Substitutions in an antibody Fv against an Asp23/Gls24 family protein

The target is an Asp23/Gls24 family envelope stress response protein from Coriobacteriia.

Target sequence (its residues carry no prefix): MEEKLNVDGLTIAPGVVETILSLAISQIDGVAIIGAPRMSEGVISAFNKRHASQGIIVTAEEEKITVEVHVQVYYGFRLPEVAAQIRSTTADALKSQVGVDVAAVNVFIDAIQFME

Starting Fv (heavy chain H: and light chain L:, each numbered sequentially): VH: QVQLQESGPGLVAPSQSLSITCTVSGFSLTSYIVNWVRQPPGKGLEWLGMIGTRGSTLYNSALKSRLSISKDNSKSQVFLKMNSLHTDDTARYYCARDGNLSLDYWGQGTTVTVSS VL: DIVLTQSPASLSASVGETVTITCRASGNLDGFVAWYQQKQGKSPQLLVYYASRLADGVPSRFSGSGSGTQYSLKINSLQPDDFGSYYCQHIVELPLTFGGGTKLEIK

Every structure and every change in binding described here is computed, and none is measured.

The first mutant is H:R54K/L:I91W, and its predicted binding is stronger than that of the starting Fv. In CDR-H2, H:K54 still lies against target E116 but lacks the backbone hydrogen bond made by the arginine, and H:T53 and H:G55 lose theirs too. In CDR-L3, L:I91 packs against target I112, whereas the tryptophan only grazes Y75, L79 and I112. The gains appear elsewhere: H:L58 meets target Y75, L:F32 meets P80, and L:D30 forms a salt bridge with R87. A small shift in the overall fit may explain the result, though neither substitution can be credited alone. This mutant becomes the parent sequence.

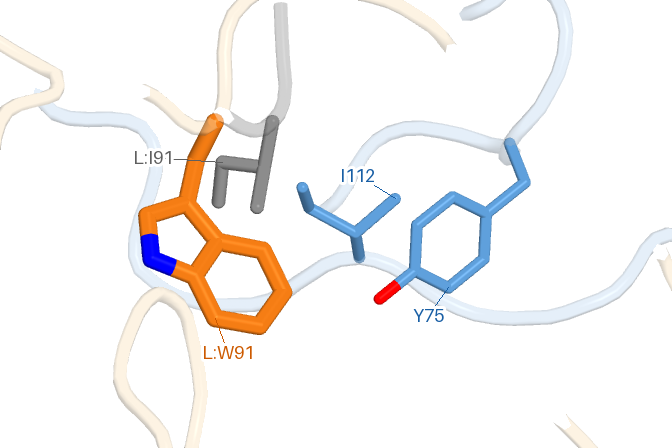
L:I91W beside target Y75 and I112, with the old side chain in gray, the new one in orange and target residues in blue. These views use one predicted model apiece and draw its polar contacts as dashes; the text follows the consensus of the predictions, so the two can differ.

H:S56Y/L:N28W ranks far lower than the parent sequence. In the parent, H:S56 of CDR-H2 rests against target F114, and L:N28 of CDR-L1 brushes target P80. The mutant cannot be placed reliably on the target, so its contacts are unknown. One or both aromatic rings may be too bulky, and neither is kept.

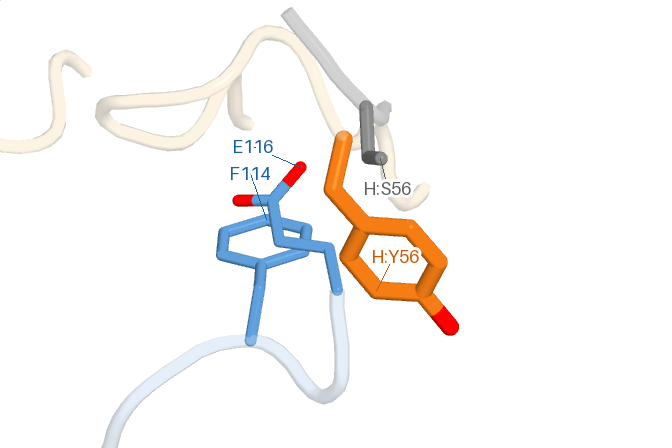
H:S56Y laid onto the parent's pose, with target F114 and E116.

With L:F32W alone, computed binding goes down sharply. This CDR-L1 phenylalanine sits on a hydrophobic patch made of target L79, P80 and I109, and no dependable complex emerges with tryptophan. Since both side chains are aromatic, the likely problem is the size or shape of the indole. The phenylalanine stays.

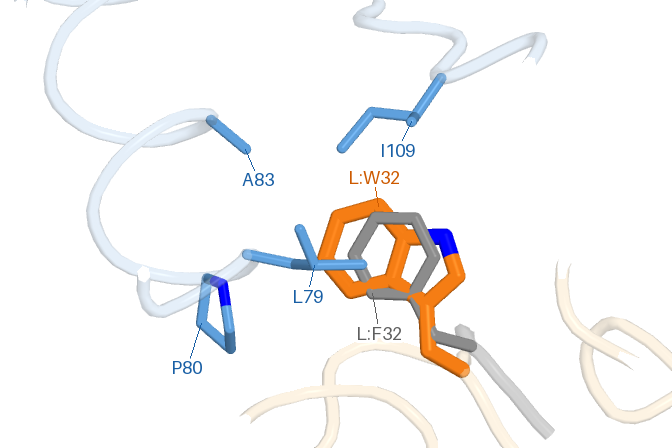
L:F32W with target L79, P80, A83 and I109.

The mutant H:N100H/L:L29W/L:F32R/L:L94V underperforms badly in silico. In the parent sequence, H:N100 of CDR-H3 contacts target A111, L:L29 lightly touches P80, L:F32 covers the hydrophobic patch, and L:L94 lies against Y75. The mutant's position on the target is uncertain. Putting a charged arginine on a nonpolar surface is a plausible cause, but the other substitutions could contribute, and all are dropped.

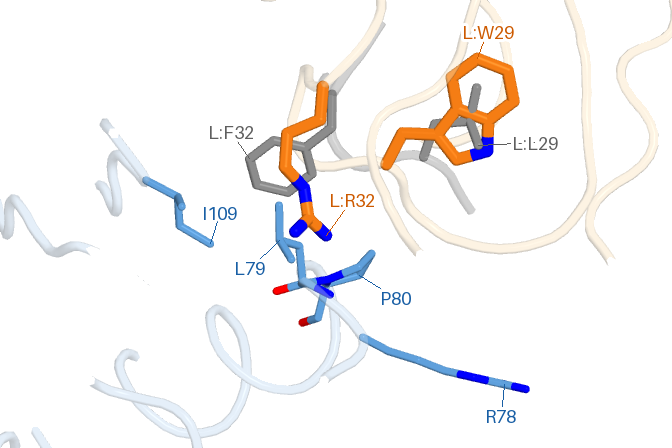
L:F32R and L:L29W laid onto the parent's pose, with target R78, L79, P80 and I109.

In CDR-H3, H:N100I/H:L101F comes out far behind in the prediction. H:I100 gives up the asparagine's packing on target A111 and only skims D110. H:F101 reaches beyond the leucine's contact with target I112 to L79, I109 and A111. Meanwhile, L:D30 loses its salt bridge to target R87, and L:F32 comes off P80. The larger ring may gain local packing at the cost of unseating CDR-L1, although it is not tested alone. The parent sequence is retained.

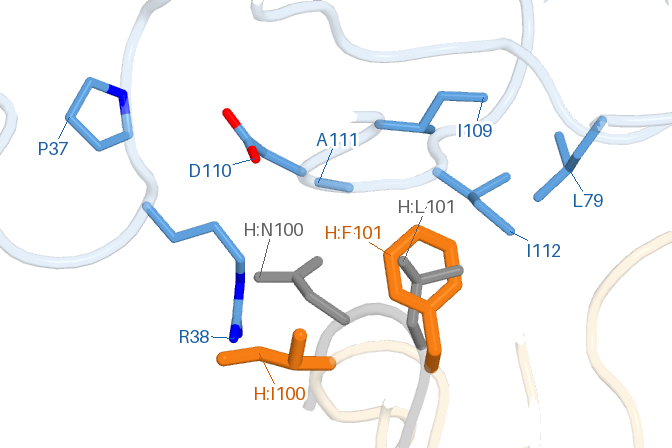
H:L101F and H:N100I with target residues including L79, I109, D110, A111 and I112.

Predicted binding is much weaker for L:V92H. The CDR-L3 valine makes a backbone-to-backbone hydrogen bond with target L79 and packs against P80, while the histidine mutant has no trustworthy docked structure. A compact, beta-branched side chain probably fits beside the proline and helps position the backbone in a way that a larger, polar ring does not. The valine is kept.

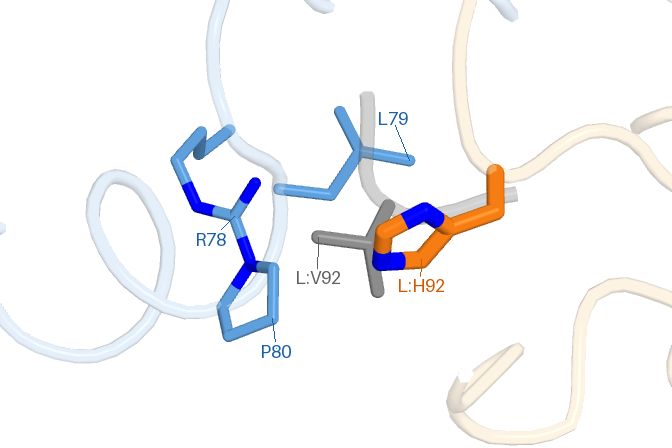
L:V92H with target R78, L79 and P80.

H:S56T/L:L29F ranks lower than the parent sequence and is set aside. H:T56 contacts target F114 as the serine does, and L:F29, like the leucine, makes only glancing contact with target P80. The contacts do not explain the decline.

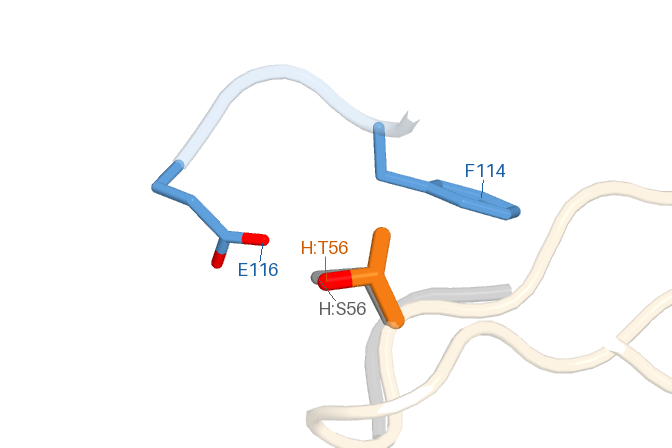
H:S56T with target F114 and E116.

For H:T57K/L:Y50G, computed binding goes down by a wide margin. Threonine and lysine at H:57 both just brush target F114. In CDR-L2, glycine removes the hydrogen bond from L:Y50 to the backbone of target I109 and offers no lasting contact in return. H:S56 gains packing on target E116, but L:F32 loses P80. Removing the tyrosine side chain may loosen the light chain's fit, though the lysine could also be responsible. Neither is carried forward.

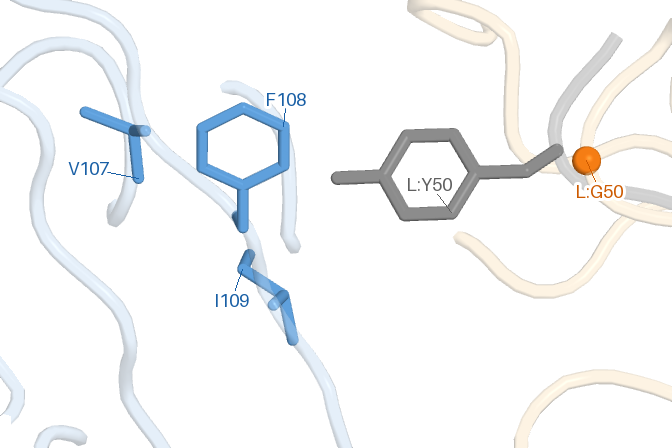
L:Y50G with target V107, F108 and I109.

The prediction puts H:K54Q/L:L94F far behind the parent sequence. Before the change, H:K54 lies against target E116 and L:L94 against Y75; afterwards, no binding mode can be assigned with confidence. Losing a positive charge beside the glutamate, or crowding the tyrosine with a rigid ring, could each account for this. The parent stands.

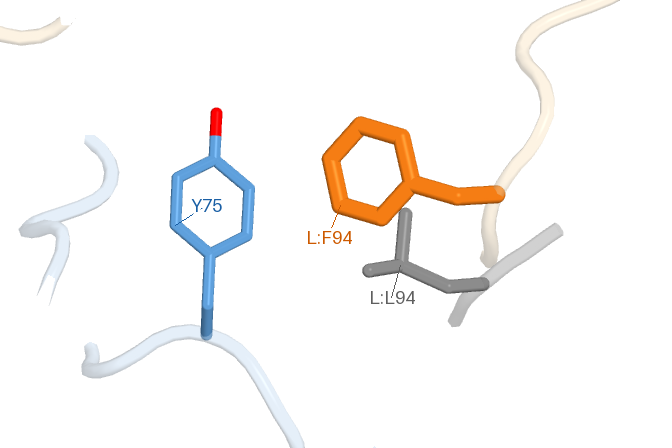
L:L94F with target Y75.

H:K54L/L:N28I has much weaker predicted binding. It replaces the lysine at target E116 and the asparagine at the edge of target P80 with hydrophobic residues, and the resulting complex is too uncertain to interpret. Both mutants that neutralize H:54 fare poorly, which suggests that the charge helps, but each carries a second substitution. The parent sequence is unchanged.

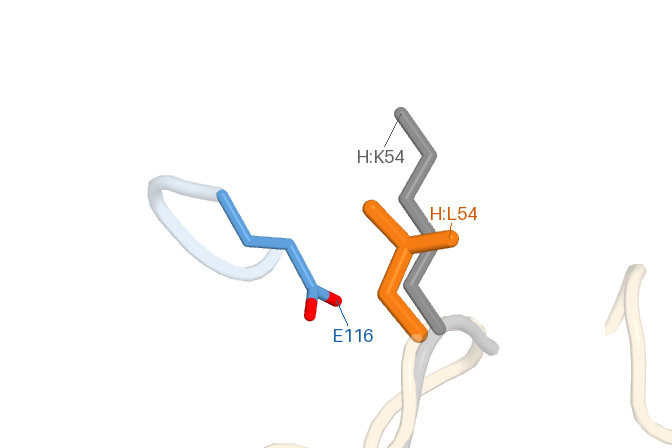
H:K54L laid onto the parent's pose, with target E116.

In silico, H:T53R/L:Y50F greatly underperforms the parent sequence. H:T53 has only slight contact with target E116, while L:Y50 hydrogen bonds to the I109 backbone. Phenylalanine lacks the tyrosine hydroxyl, and arginine adds bulk and positive charge to CDR-H2. The mutant yields no reliable structure, so these effects cannot be told apart. Both substitutions are discarded.

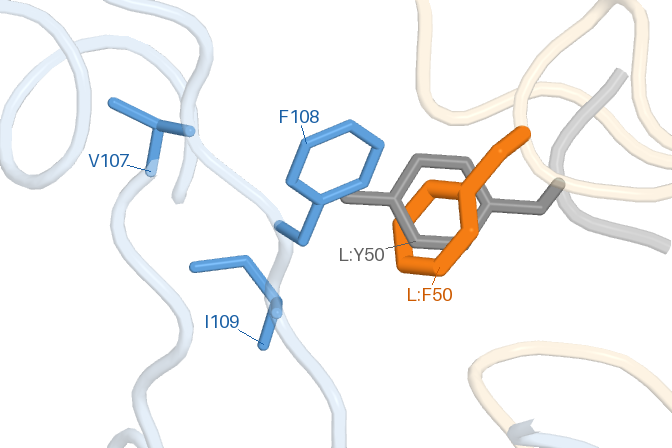
L:Y50F with target V107, F108 and I109.

With the single substitution H:T53E, computed binding goes up. The threonine's light touch on target E116 gives way to a glutamate close to that same acidic residue. Like charges should repel, so this contact does not explain the gain. Attraction to target R38, which is also in the vicinity, is one possibility. H:E53 joins the parent sequence.

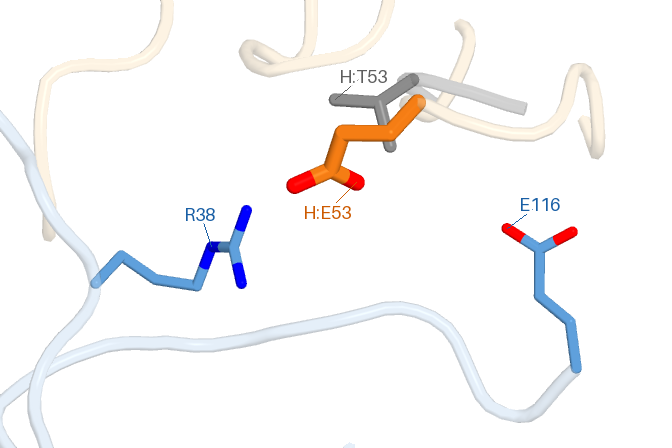
H:T53E with target R38 and E116.

L:L96W ranks far below the new parent sequence. This CDR-L3 leucine has no persistent contact with the target, yet the tryptophan mutant cannot be docked with any certainty. The position usually lies where the heavy and light domains meet, so a large ring may disturb the neighboring loops. The leucine stays.

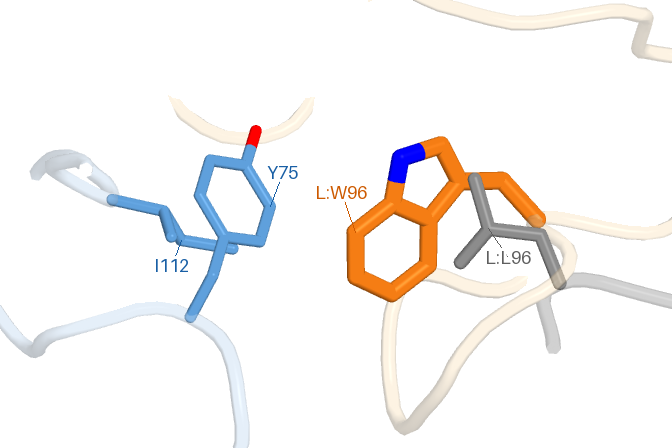
L:L96W with target Y75 and I112.

H:S31Q/H:D98E/H:N100V/L:Y50N comes out ahead in the prediction. In CDR-H1, H:Q31 just reaches target R38, where serine has no stable contact. In CDR-H3, H:E98 preserves the aspartate's hydrogen bond to target Y75, H:V100 packs against D110 instead of A111, and the unchanged H:L101 gains contact with L79. L:N50 gives up the hydrogen bond to the target I109 backbone, so that bond is dispensable here, and its loss need not explain the earlier L:Y50 mutants. Better seating of CDR-H3 is a reasonable inference, but no substitution is isolated. All four enter the parent sequence.

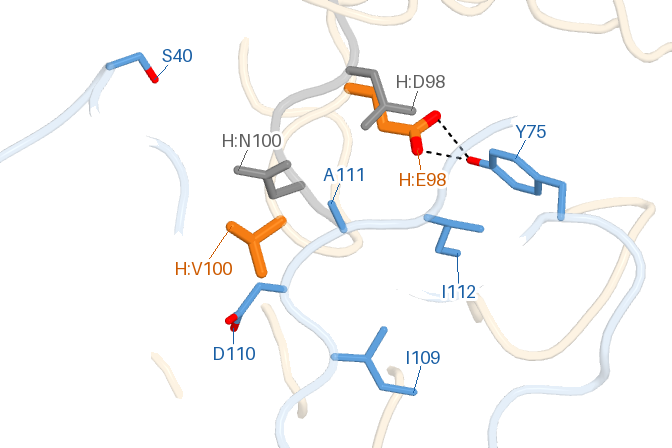
H:N100V and H:D98E with target S40, Y75, I109, D110, A111 and I112.

L:N28Y leaves predicted binding about the same. The tyrosine packs against target P80, which the asparagine only grazes, but the added contact brings no clear benefit and is not adopted. Position L:28 can evidently hold an aromatic ring, so bulk there is a doubtful explanation for the earlier mutants containing L:N28W or L:N28I.

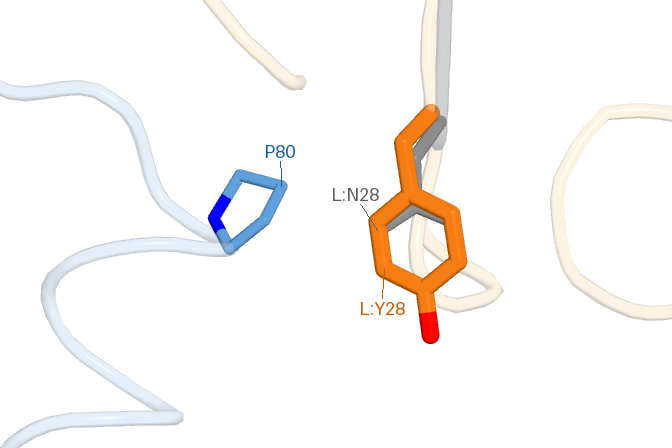
L:N28Y with target P80.

H:E98I makes predicted binding much weaker. The glutamate hydrogen bonds to target Y75, which an isoleucine side chain cannot do, and the mutant has no well-defined placement. Aspartate and glutamate both support this bond, suggesting that the site needs a polar acceptor. The glutamate is retained.

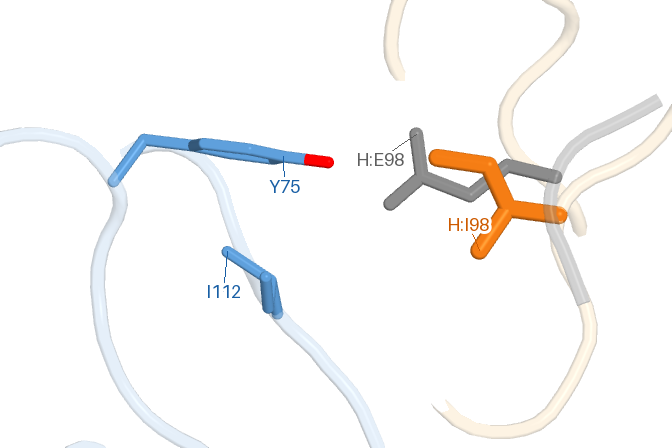
H:E98I with target Y75 and I112.

The best design overall carries H:S31Q/H:T53E/H:R54K/H:D98E/H:N100V/L:Y50N/L:I91W and ranks far higher than the starting Fv in the prediction. Its interface is modelled with confidence. In it, H:Y32 hydrogen bonds to target S40, and H:E53 forms a salt bridge with target R38, which lends support to the proposed reason for the H:T53E gain.

Final sequence: VH: QVQLQESGPGLVAPSQSLSITCTVSGFSLTQYIVNWVRQPPGKGLEWLGMIGEKGSTLYNSALKSRLSISKDNSKSQVFLKMNSLHTDDTARYYCAREGVLSLDYWGQGTTVTVSS VL: DIVLTQSPASLSASVGETVTITCRASGNLDGFVAWYQQKQGKSPQLLVYNASRLADGVPSRFSGSGSGTQYSLKINSLQPDDFGSYYCQHWVELPLTFGGGTKLEIK

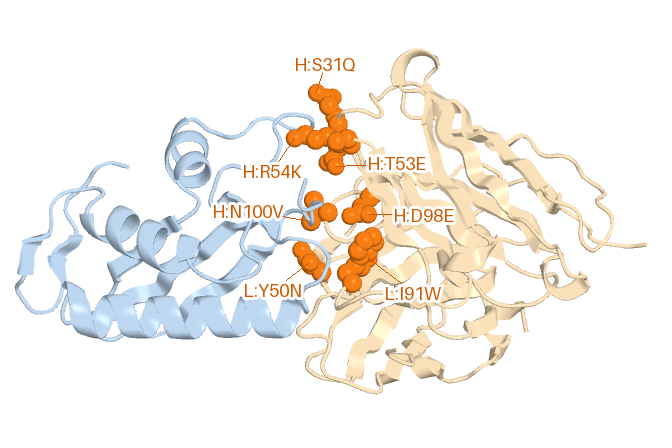
The whole final complex, with the target in pale blue, the binder in pale orange and side chains that differ from the start as orange spheres.

Against this target, the predictions favor closely fitted hydrophobic side chains on two surfaces. Target L79, P80, I109 and I112 are covered by phenylalanine at L:32, leucine at H:101 and a compact valine at L:92, whose backbone pairs with that of L79. Target Y75 and F114 are covered by the medium-sized H:I33, H:M50, H:L58 and L:L94, with a small serine at H:56 touching F114 and hydrogen bonding to E116.

Around this packing, the predictions favor a carboxylate at H:98 for target Y75, and acidic residues at H:53, L:30 and L:93 facing target R38, R87 and R78, respectively. The two light-chain salt bridges are seen in the model but are untested by substitution, and a basic residue at H:54 is a tentative preference. The predictions disfavor larger rings at L:32, L:92 and L:96, a hydrophobic replacement at H:98, and changes that pull CDR-L1 away from target P80 and R87, even when they add packing elsewhere.